Researcher: What surface does the binder cover on this target, a chromo domain-containing protein from Agaricomycetes?

The target sequence is: MRPPPDLFNGEEEYKVEVIVGHKTTQGGIRYQIKWKGYSSAENTWEPESALIPNAKEILQQYKKAKKLQ

The starting nanobody is: DVQLVESGGGLVQPGGSLRLSCAASGDTSGIRKMGWYRQAPGKQRELVATIDGFGETYYADSVKGRFTISRDNAKNTVYLQMNSLRPEDTAVYYCNAPVLGEGLKMQRYWGQGTLVTVSS

Predicted complex (target, then binder):
């Protein structure tokens, strides 16, 4: 049996590098997030509520640029 | 917490196929995507494939066209269908599930790994 991966099962704060797109789902608008320090393979789709605590300014700039409410 | 259990590894001849499974259990509501990484002897772990809850996939160039990732959302299980296997695919394959929590805190969960050996 090989040893486990080098990375620990740990919690870390991810920082938004840029919002690369958005789409409408039944649960509302989702924003595709490029995470700072991670490749685009690690992008995730996040609701507005996930972004407001730590990335509100980036979200509002994106919404203004795309004329979203 | 999330628990990930891989299965389906084994010994296979070059050109053969295997299907890996990774079942997620526990507090799975925050899982954003699931994926497979692999680590060969003496090499760094590398990303193989990912799939998110919307069905969007990513594949490393080395496996594109040969491997297919899929997900059964009802079972919180992902599968990796590996076709046209080559000796260089020999590695321990790990399932990974990042969980995004409050404050953009990301917890990465890893399975125990399942060994795939491709040899004559």
């Amino acid at each position: 049996m090989r040893p486990p991966p080098d990375l620990f099962n740990g919690e870390e704060e991810y920082k938004v590098e840029v919002i690369v797109g958005h789409k409408t789902t039944q649960g509302g608008i989702r924003y595709q997030i490029k995470w700072k320090g991670y490749s685009s393979a690690e992008n995730t789709w996040e609701p507005e509520s996930a972004l407001i605590p730590n990335a509100k300014e980036i979200l509002q700039q994106y919404k203004k640029a795309k004329k979203l409410q | 917490d999330v628990q990930l259990v891989e299965s389906g590894g084994g010994l296979v001849q070059p050109g053969g196929s295997l299907r890996l499974s990774c079942a997620a259990s526990g507090d799975t509501s925050g899982i954003r995507k699931m994926g497979w990484y692999r680590q060969a002897p003496g090499k760094q772990r590398e990303l193989v494939a990912t799939i998110d809850g919307f069905g969007e996939t990513y594949y490393a160039d080395s496996v594109k066209g040969r491997f297919t990732i899929s997900r059964d959302n009802a079972k919180n299980t992902v599968y990796l269908q590996m076709n046209s296997l080559r000796p260089e695919d020999t590695a321990v394959y790990y399932c990974n599930a990042p969980v995004l929590g409050e404050g953009l805190k990301m917890q990465r969960y890893w399975g125990q790994g399942t060994l795939v050996t491709v040899s004559s």

Modeller: It covers an acidic loop near the target's N-terminus and neighbouring strands and loops that mix aromatic and charged side chains. All structures and binding effects here are computed predictions, not laboratory measurements. Residues are numbered sequentially along each chain, not by an antibody scheme.

Researcher: Tell me if Phe54→Ser + Glu56→Arg, in the binder's CDR2, compromises binding.

Modeller: Yes, predicted binding is severely compromised. Originally, Phe54 rests against target Lys23, Thr25 and Trp45, while Glu56 forms a salt bridge with that lysine and a hydrogen bond to that tryptophan. Neither new residue can be placed reliably. Losing the ring and reversing the charge could both hurt, and the starting sequence remains the working design.

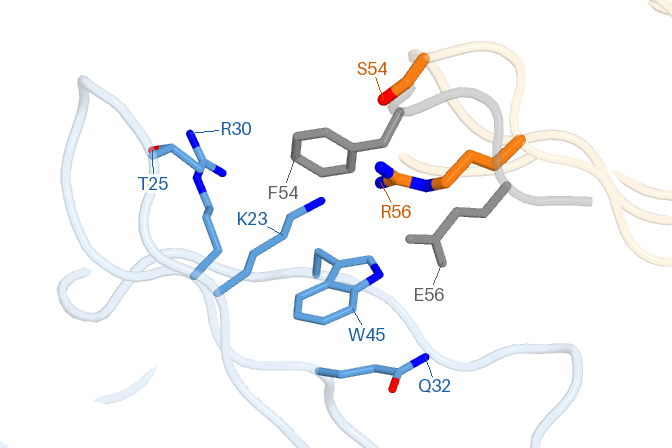
Phe54→Ser + Glu56→Arg near target Lys23, Thr25 and Trp45, with old side chains gray, new ones orange and target residues blue. The close-ups each come from a single predicted structure, whose polar contacts are dashed; the text goes by what most predictions agree on, which may be fewer bonds.

Researcher: Could Gly30→Asn + Tyr58→Trp boost affinity?

Modeller: Yes, it is predicted to, and this mutant becomes the working design. Binder position 30, in CDR1, makes no stable contact either way, and both rings at 58 lie against target Ala41. Binder Met106 gains contact with target Trp35, but neither replacement can be credited alone.

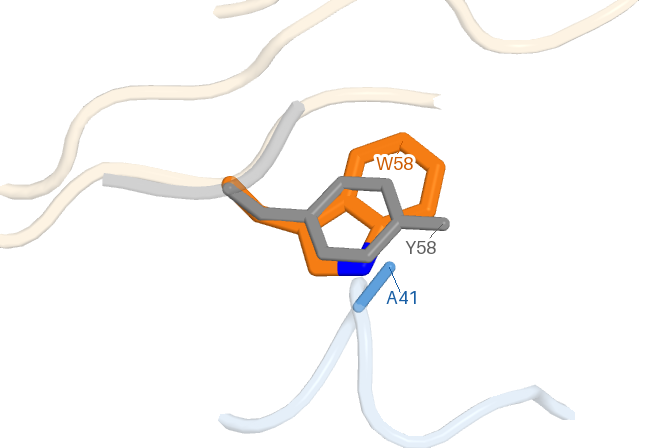
Tyr58→Trp beside target Ala41.

Researcher: Is binding preserved, improved or reduced following Pro98→Met in CDR3?

Modeller: Improved, in the prediction, so it is carried forward. Proline has no lasting contact, whereas methionine reaches target Tyr38 and Glu42. The binder shifts, also bringing its Lys33 and Leu47 against that glutamate. The longer side chain may fill a gap, or removing proline may free the backbone.

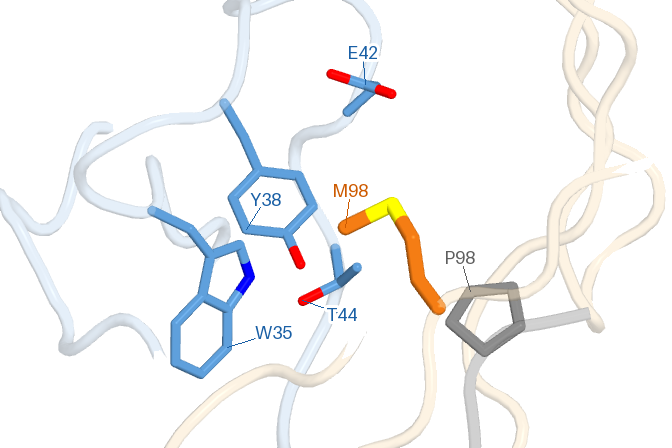
Pro98→Met near target Tyr38 and Glu42.

Researcher: Is the effect of Met98→His on affinity positive, negative or null?

Modeller: Negative, as modelled, so methionine stays. Histidine hydrogen-bonds to target Glu42 but loses target Tyr38, suggesting that a flexible, nonpolar chain fits here better than a polar ring.

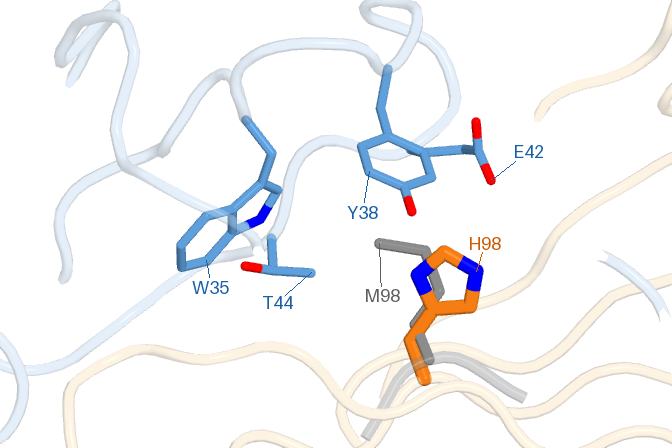
Met98→His near target Tyr38 and Glu42.

Researcher: Does Leu100→Trp compromise binding?

Modeller: Yes, computed binding weakens, and leucine stays. Tryptophan keeps leucine's contact with target Trp35 and adds Ala50. However, binder Met98 loses target Tyr38, and binder Leu104 loses target Val16 and Leu51, so the bulky ring may displace its neighbours.

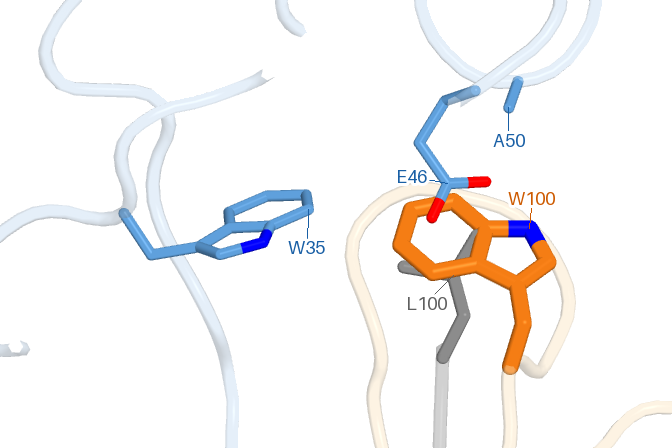
Leu100→Trp near target Trp35, Glu46 and Ala50.

Researcher: Could Leu104→Ile strengthen binding?

Modeller: No, it is expected to reduce binding and is dropped. Leucine touches target Val16, Trp35, Leu51 and Asn54; isoleucine trades Val16 for Ala50. Branching next to the backbone may sit awkwardly here.

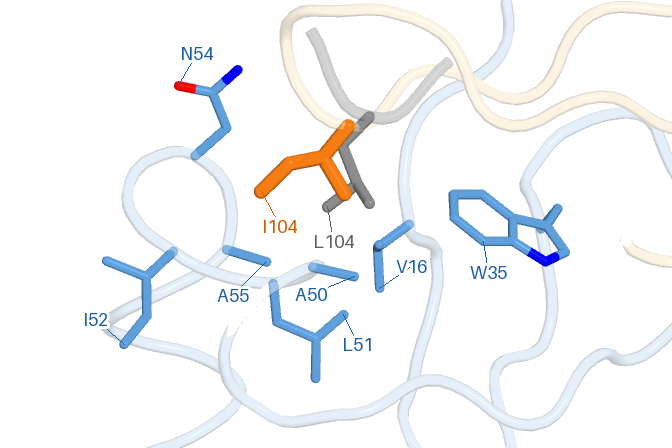
Leu104→Ile near target Val16, Trp35, Ala50 and Leu51.

Researcher: Is binding preserved, improved or reduced after Gln107→Lys?

Modeller: Preserved, by prediction, and glutamine stays. It only grazes target Glu13 and Tyr38, while lysine forms a salt bridge with Glu13. The cost of pulling both charges from water may cancel the gain.

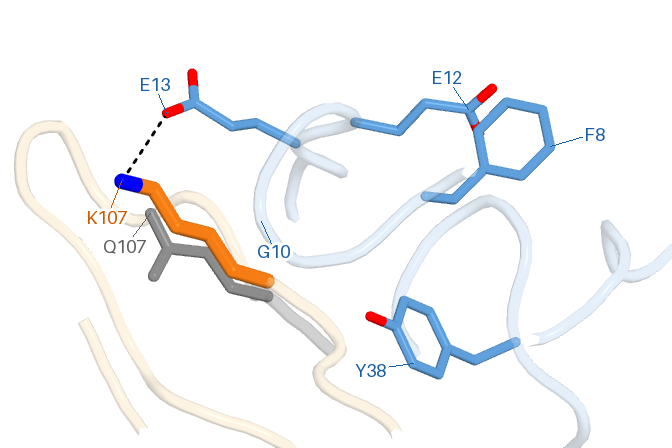
Gln107→Lys near target Glu13 and Tyr38.

Researcher: Is the effect of Leu100→Val positive, negative or null?

Modeller: Essentially null for computed affinity, so the working design stands. Valine keeps target Trp35 and adds Glu46. As the binder repositions, its Gly103 gains a backbone hydrogen bond with target Ala50 while its Met98 loses target Tyr38, and such changes may balance out.

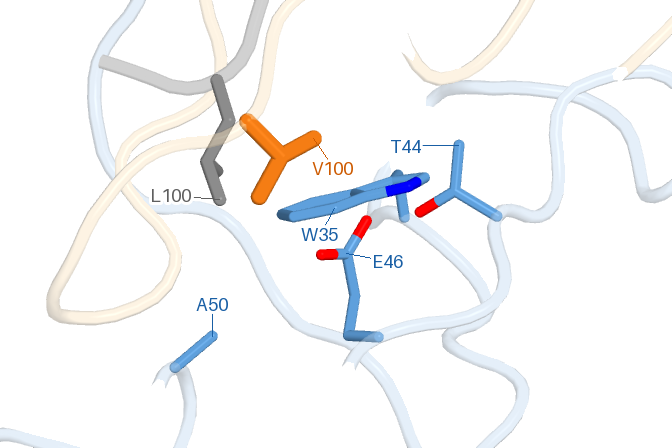
Leu100→Val near target Trp35, Glu46 and Ala50.

Researcher: Tell me if Lys105→Gln + Met106→Arg compromises binding.

Modeller: Yes, predicted binding falls sharply, and neither is kept. Glutamine loses lysine's contact with target Glu13. Methionine lies against target Trp35 and Tyr38 and pairs its backbone with Tyr14. Arginine moves that pairing to target Glu12 and leaves Tyr38, though it gains a salt bridge with Glu46. A charge among these aromatic rings may disturb the loop, but either replacement could be responsible.

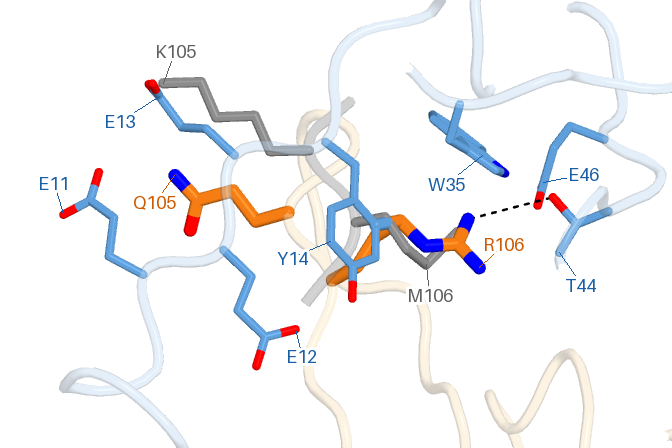
Lys105→Gln + Met106→Arg near target Glu12, Glu13, Tyr14, Trp35 and Glu46.

Researcher: Could Leu104→Ala boost affinity?

Modeller: Yes, modelled binding improves, and alanine joins the working design. It merely brushes target Val16, Trp35, Leu51 and Asn54, which leucine contacts directly, while binder Tyr109 gains target Asn9 and Gly10. The local contacts do not explain the improvement. Since isoleucine does worse, a small residue may let the loop settle more easily.

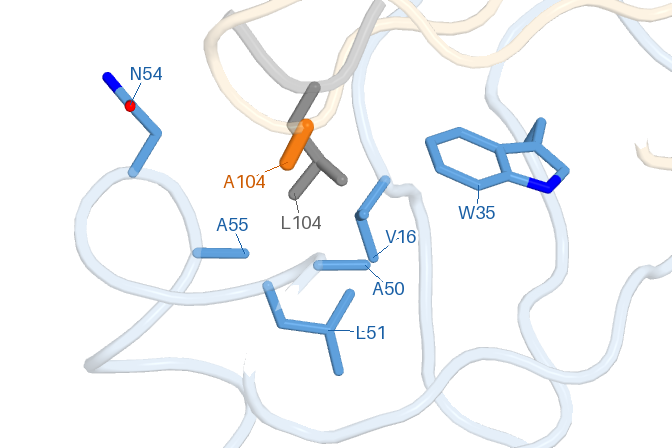
Leu104→Ala near target Val16, Trp35, Leu51 and Asn54.

Researcher: Is binding preserved, improved or reduced following Trp58→Tyr + Arg108→Asn?

Modeller: Reduced, in the prediction, so the mutant is set aside. Either ring at 58 touches target Ala41. Asparagine keeps arginine's backbone bond with target Gly10 and adds a hydrogen bond to Tyr38, but loses the salt bridge with Glu42. That loss is a plausible cause, although the reversion at 58 may contribute.

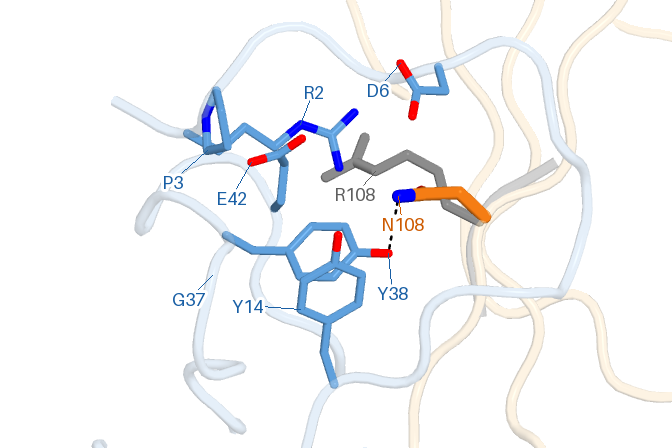
Arg108→Asn near target Tyr14, Tyr38 and Glu42.

Researcher: Is the effect of Gln107→Glu on affinity positive, negative or null?

Modeller: About null, as computed, so glutamine remains. In the current working design it hydrogen-bonds to target Glu13; glutamate gives that up and only skims target Tyr38. With either charge tolerated, this side chain seems to contribute little.

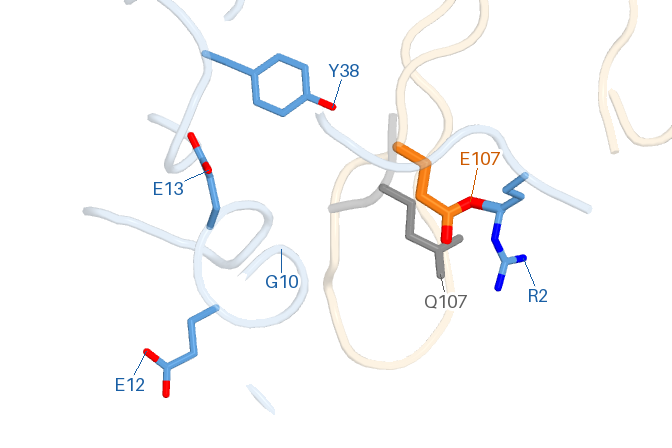
Gln107→Glu near target Glu13 and Tyr38.

Researcher: Does Arg32→Lys, in CDR1, compromise binding?

Modeller: Yes, predicted binding is weaker, so arginine stays. Both residues contact target Thr44 and form a salt bridge with Glu46, leaving the difference largely unexplained, though binder Lys105 loses target Lys15. Arginine's broad, flat charged group may hold the carboxylate better.

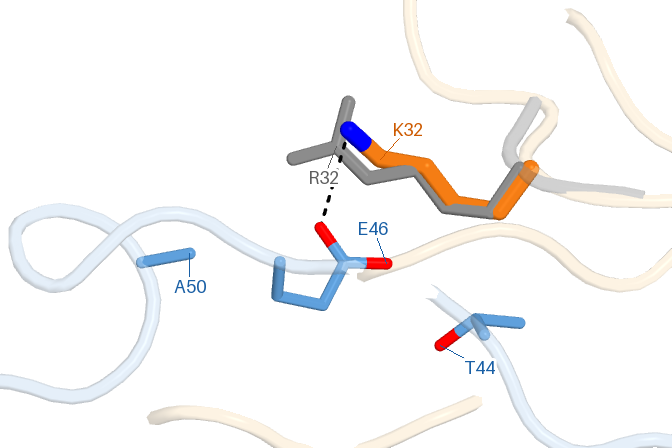
Arg32→Lys near target Thr44 and Glu46.

Researcher: Could Arg32→Met boost binding?

Modeller: No, it is expected to reduce binding greatly and is not kept. Methionine still touches target Thr44 and Glu46 but cannot form the salt bridge. Lysine's smaller penalty suggests that positive charge matters here.

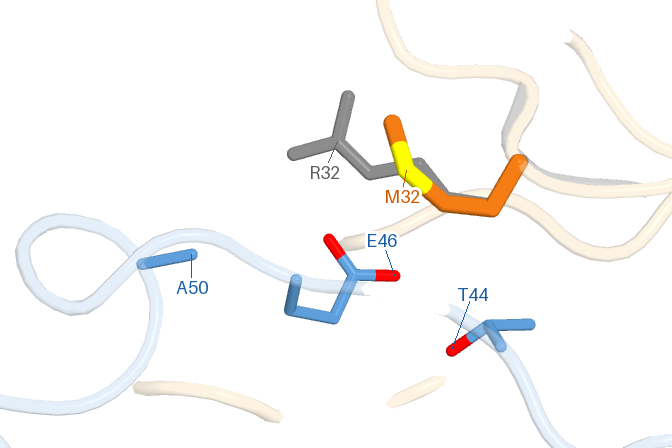
Arg32→Met near target Thr44 and Glu46.

Researcher: Is binding preserved, improved or reduced with Phe54→Thr?

Modeller: Reduced, as modelled, so phenylalanine stays. Its ring now rests against target Arg30 and Trp45, whereas threonine finds no consistent partner. Binder Glu56 also loses its bonds to target Lys23 and Trp45, so the ring probably steadies this part of CDR2.

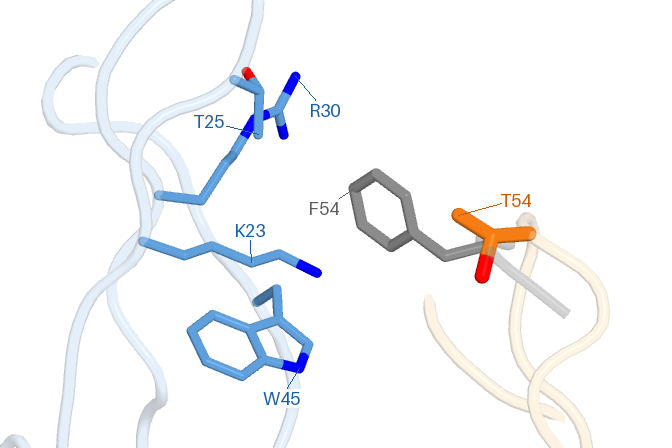
Phe54→Thr near target Lys23, Arg30 and Trp45.

Researcher: Is the effect of Tyr109→Gln positive, negative or null?

Modeller: Roughly null for predicted affinity, and tyrosine remains. Glutamine gives up the contacts with target Asn9 and Gly10, which therefore appear dispensable.

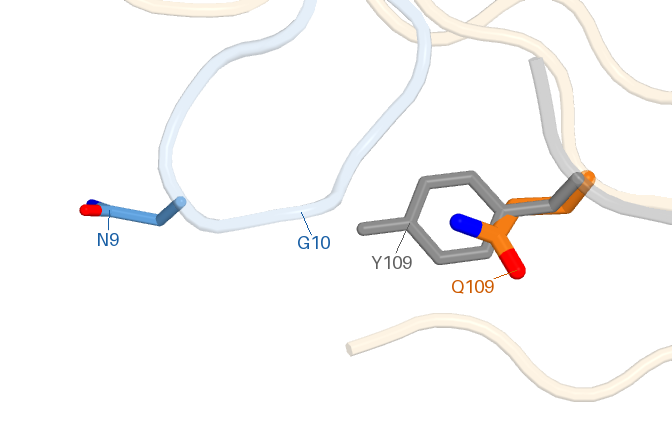
Tyr109→Gln near target Asn9 and Gly10.

Researcher: Tell me if Arg108→Ile compromises binding.

Modeller: Yes, computed binding is much weaker, and arginine stays. Isoleucine retains the backbone bond with target Gly10 and contact with Tyr38, but loses the salt bridge with Glu42. Binder Met98 and Met106 also part from target Tyr38. The asparagine-bearing mutant lacks the same bridge, which supports a role for the charge.

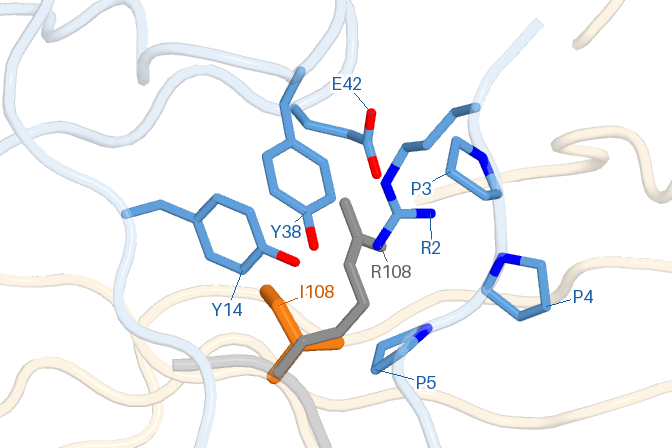
Arg108→Ile near target Tyr14, Tyr38 and Glu42.

Researcher: Which design comes out best overall?

Modeller: The one carrying Gly30→Asn + Tyr58→Trp + Pro98→Met + Leu104→Ala. It is predicted to bind far better than the starting nanobody, with moderate confidence in the modelled interface.

Its sequence is: DVQLVESGGGLVQPGGSLRLSCAASGDTSNIRKMGWYRQAPGKQRELVATIDGFGETWYADSVKGRFTISRDNAKNTVYLQMNSLRPEDTAVYYCNAMVLGEGAKMQRYWGQGTLVTVSS

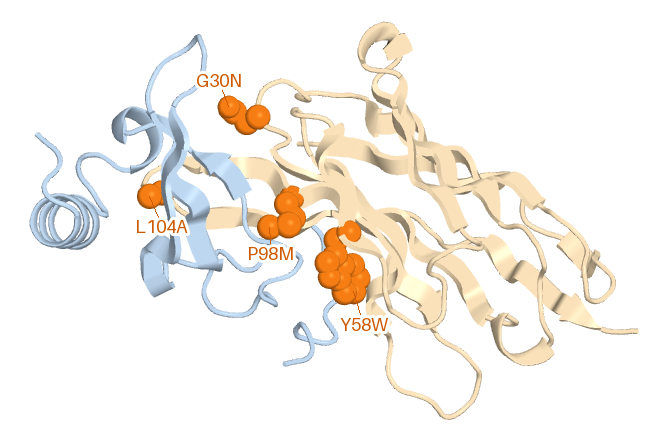
The final complex, with the target pale blue, the binder pale orange and side chains that differ from the start as orange spheres.

Researcher: What does this target want from a binder?

Modeller: The predictions favor arginines at binder positions 32 and 108, paired with target Glu46 and Glu42 respectively. In CDR2, they favor an aromatic ring at 54 against target Trp45, beside a glutamate at 56 that meets target Lys23. In CDR3, they favor methionine at 98 against target Tyr38, a modest aliphatic residue at 100 against target Trp35, and a small residue at 104. Binder Met106 touches both of those rings, but like binder Asn30, Glu56, Trp58 and Lys105, it is assessed only in a paired replacement.

Binder positions 107 and 109 tolerate the replacements tried. The predictions argue against replacing either key arginine, removing the ring at 54, or placing histidine at 98, tryptophan at 100 or isoleucine at 104. An extra contact or salt bridge does not by itself improve predicted binding.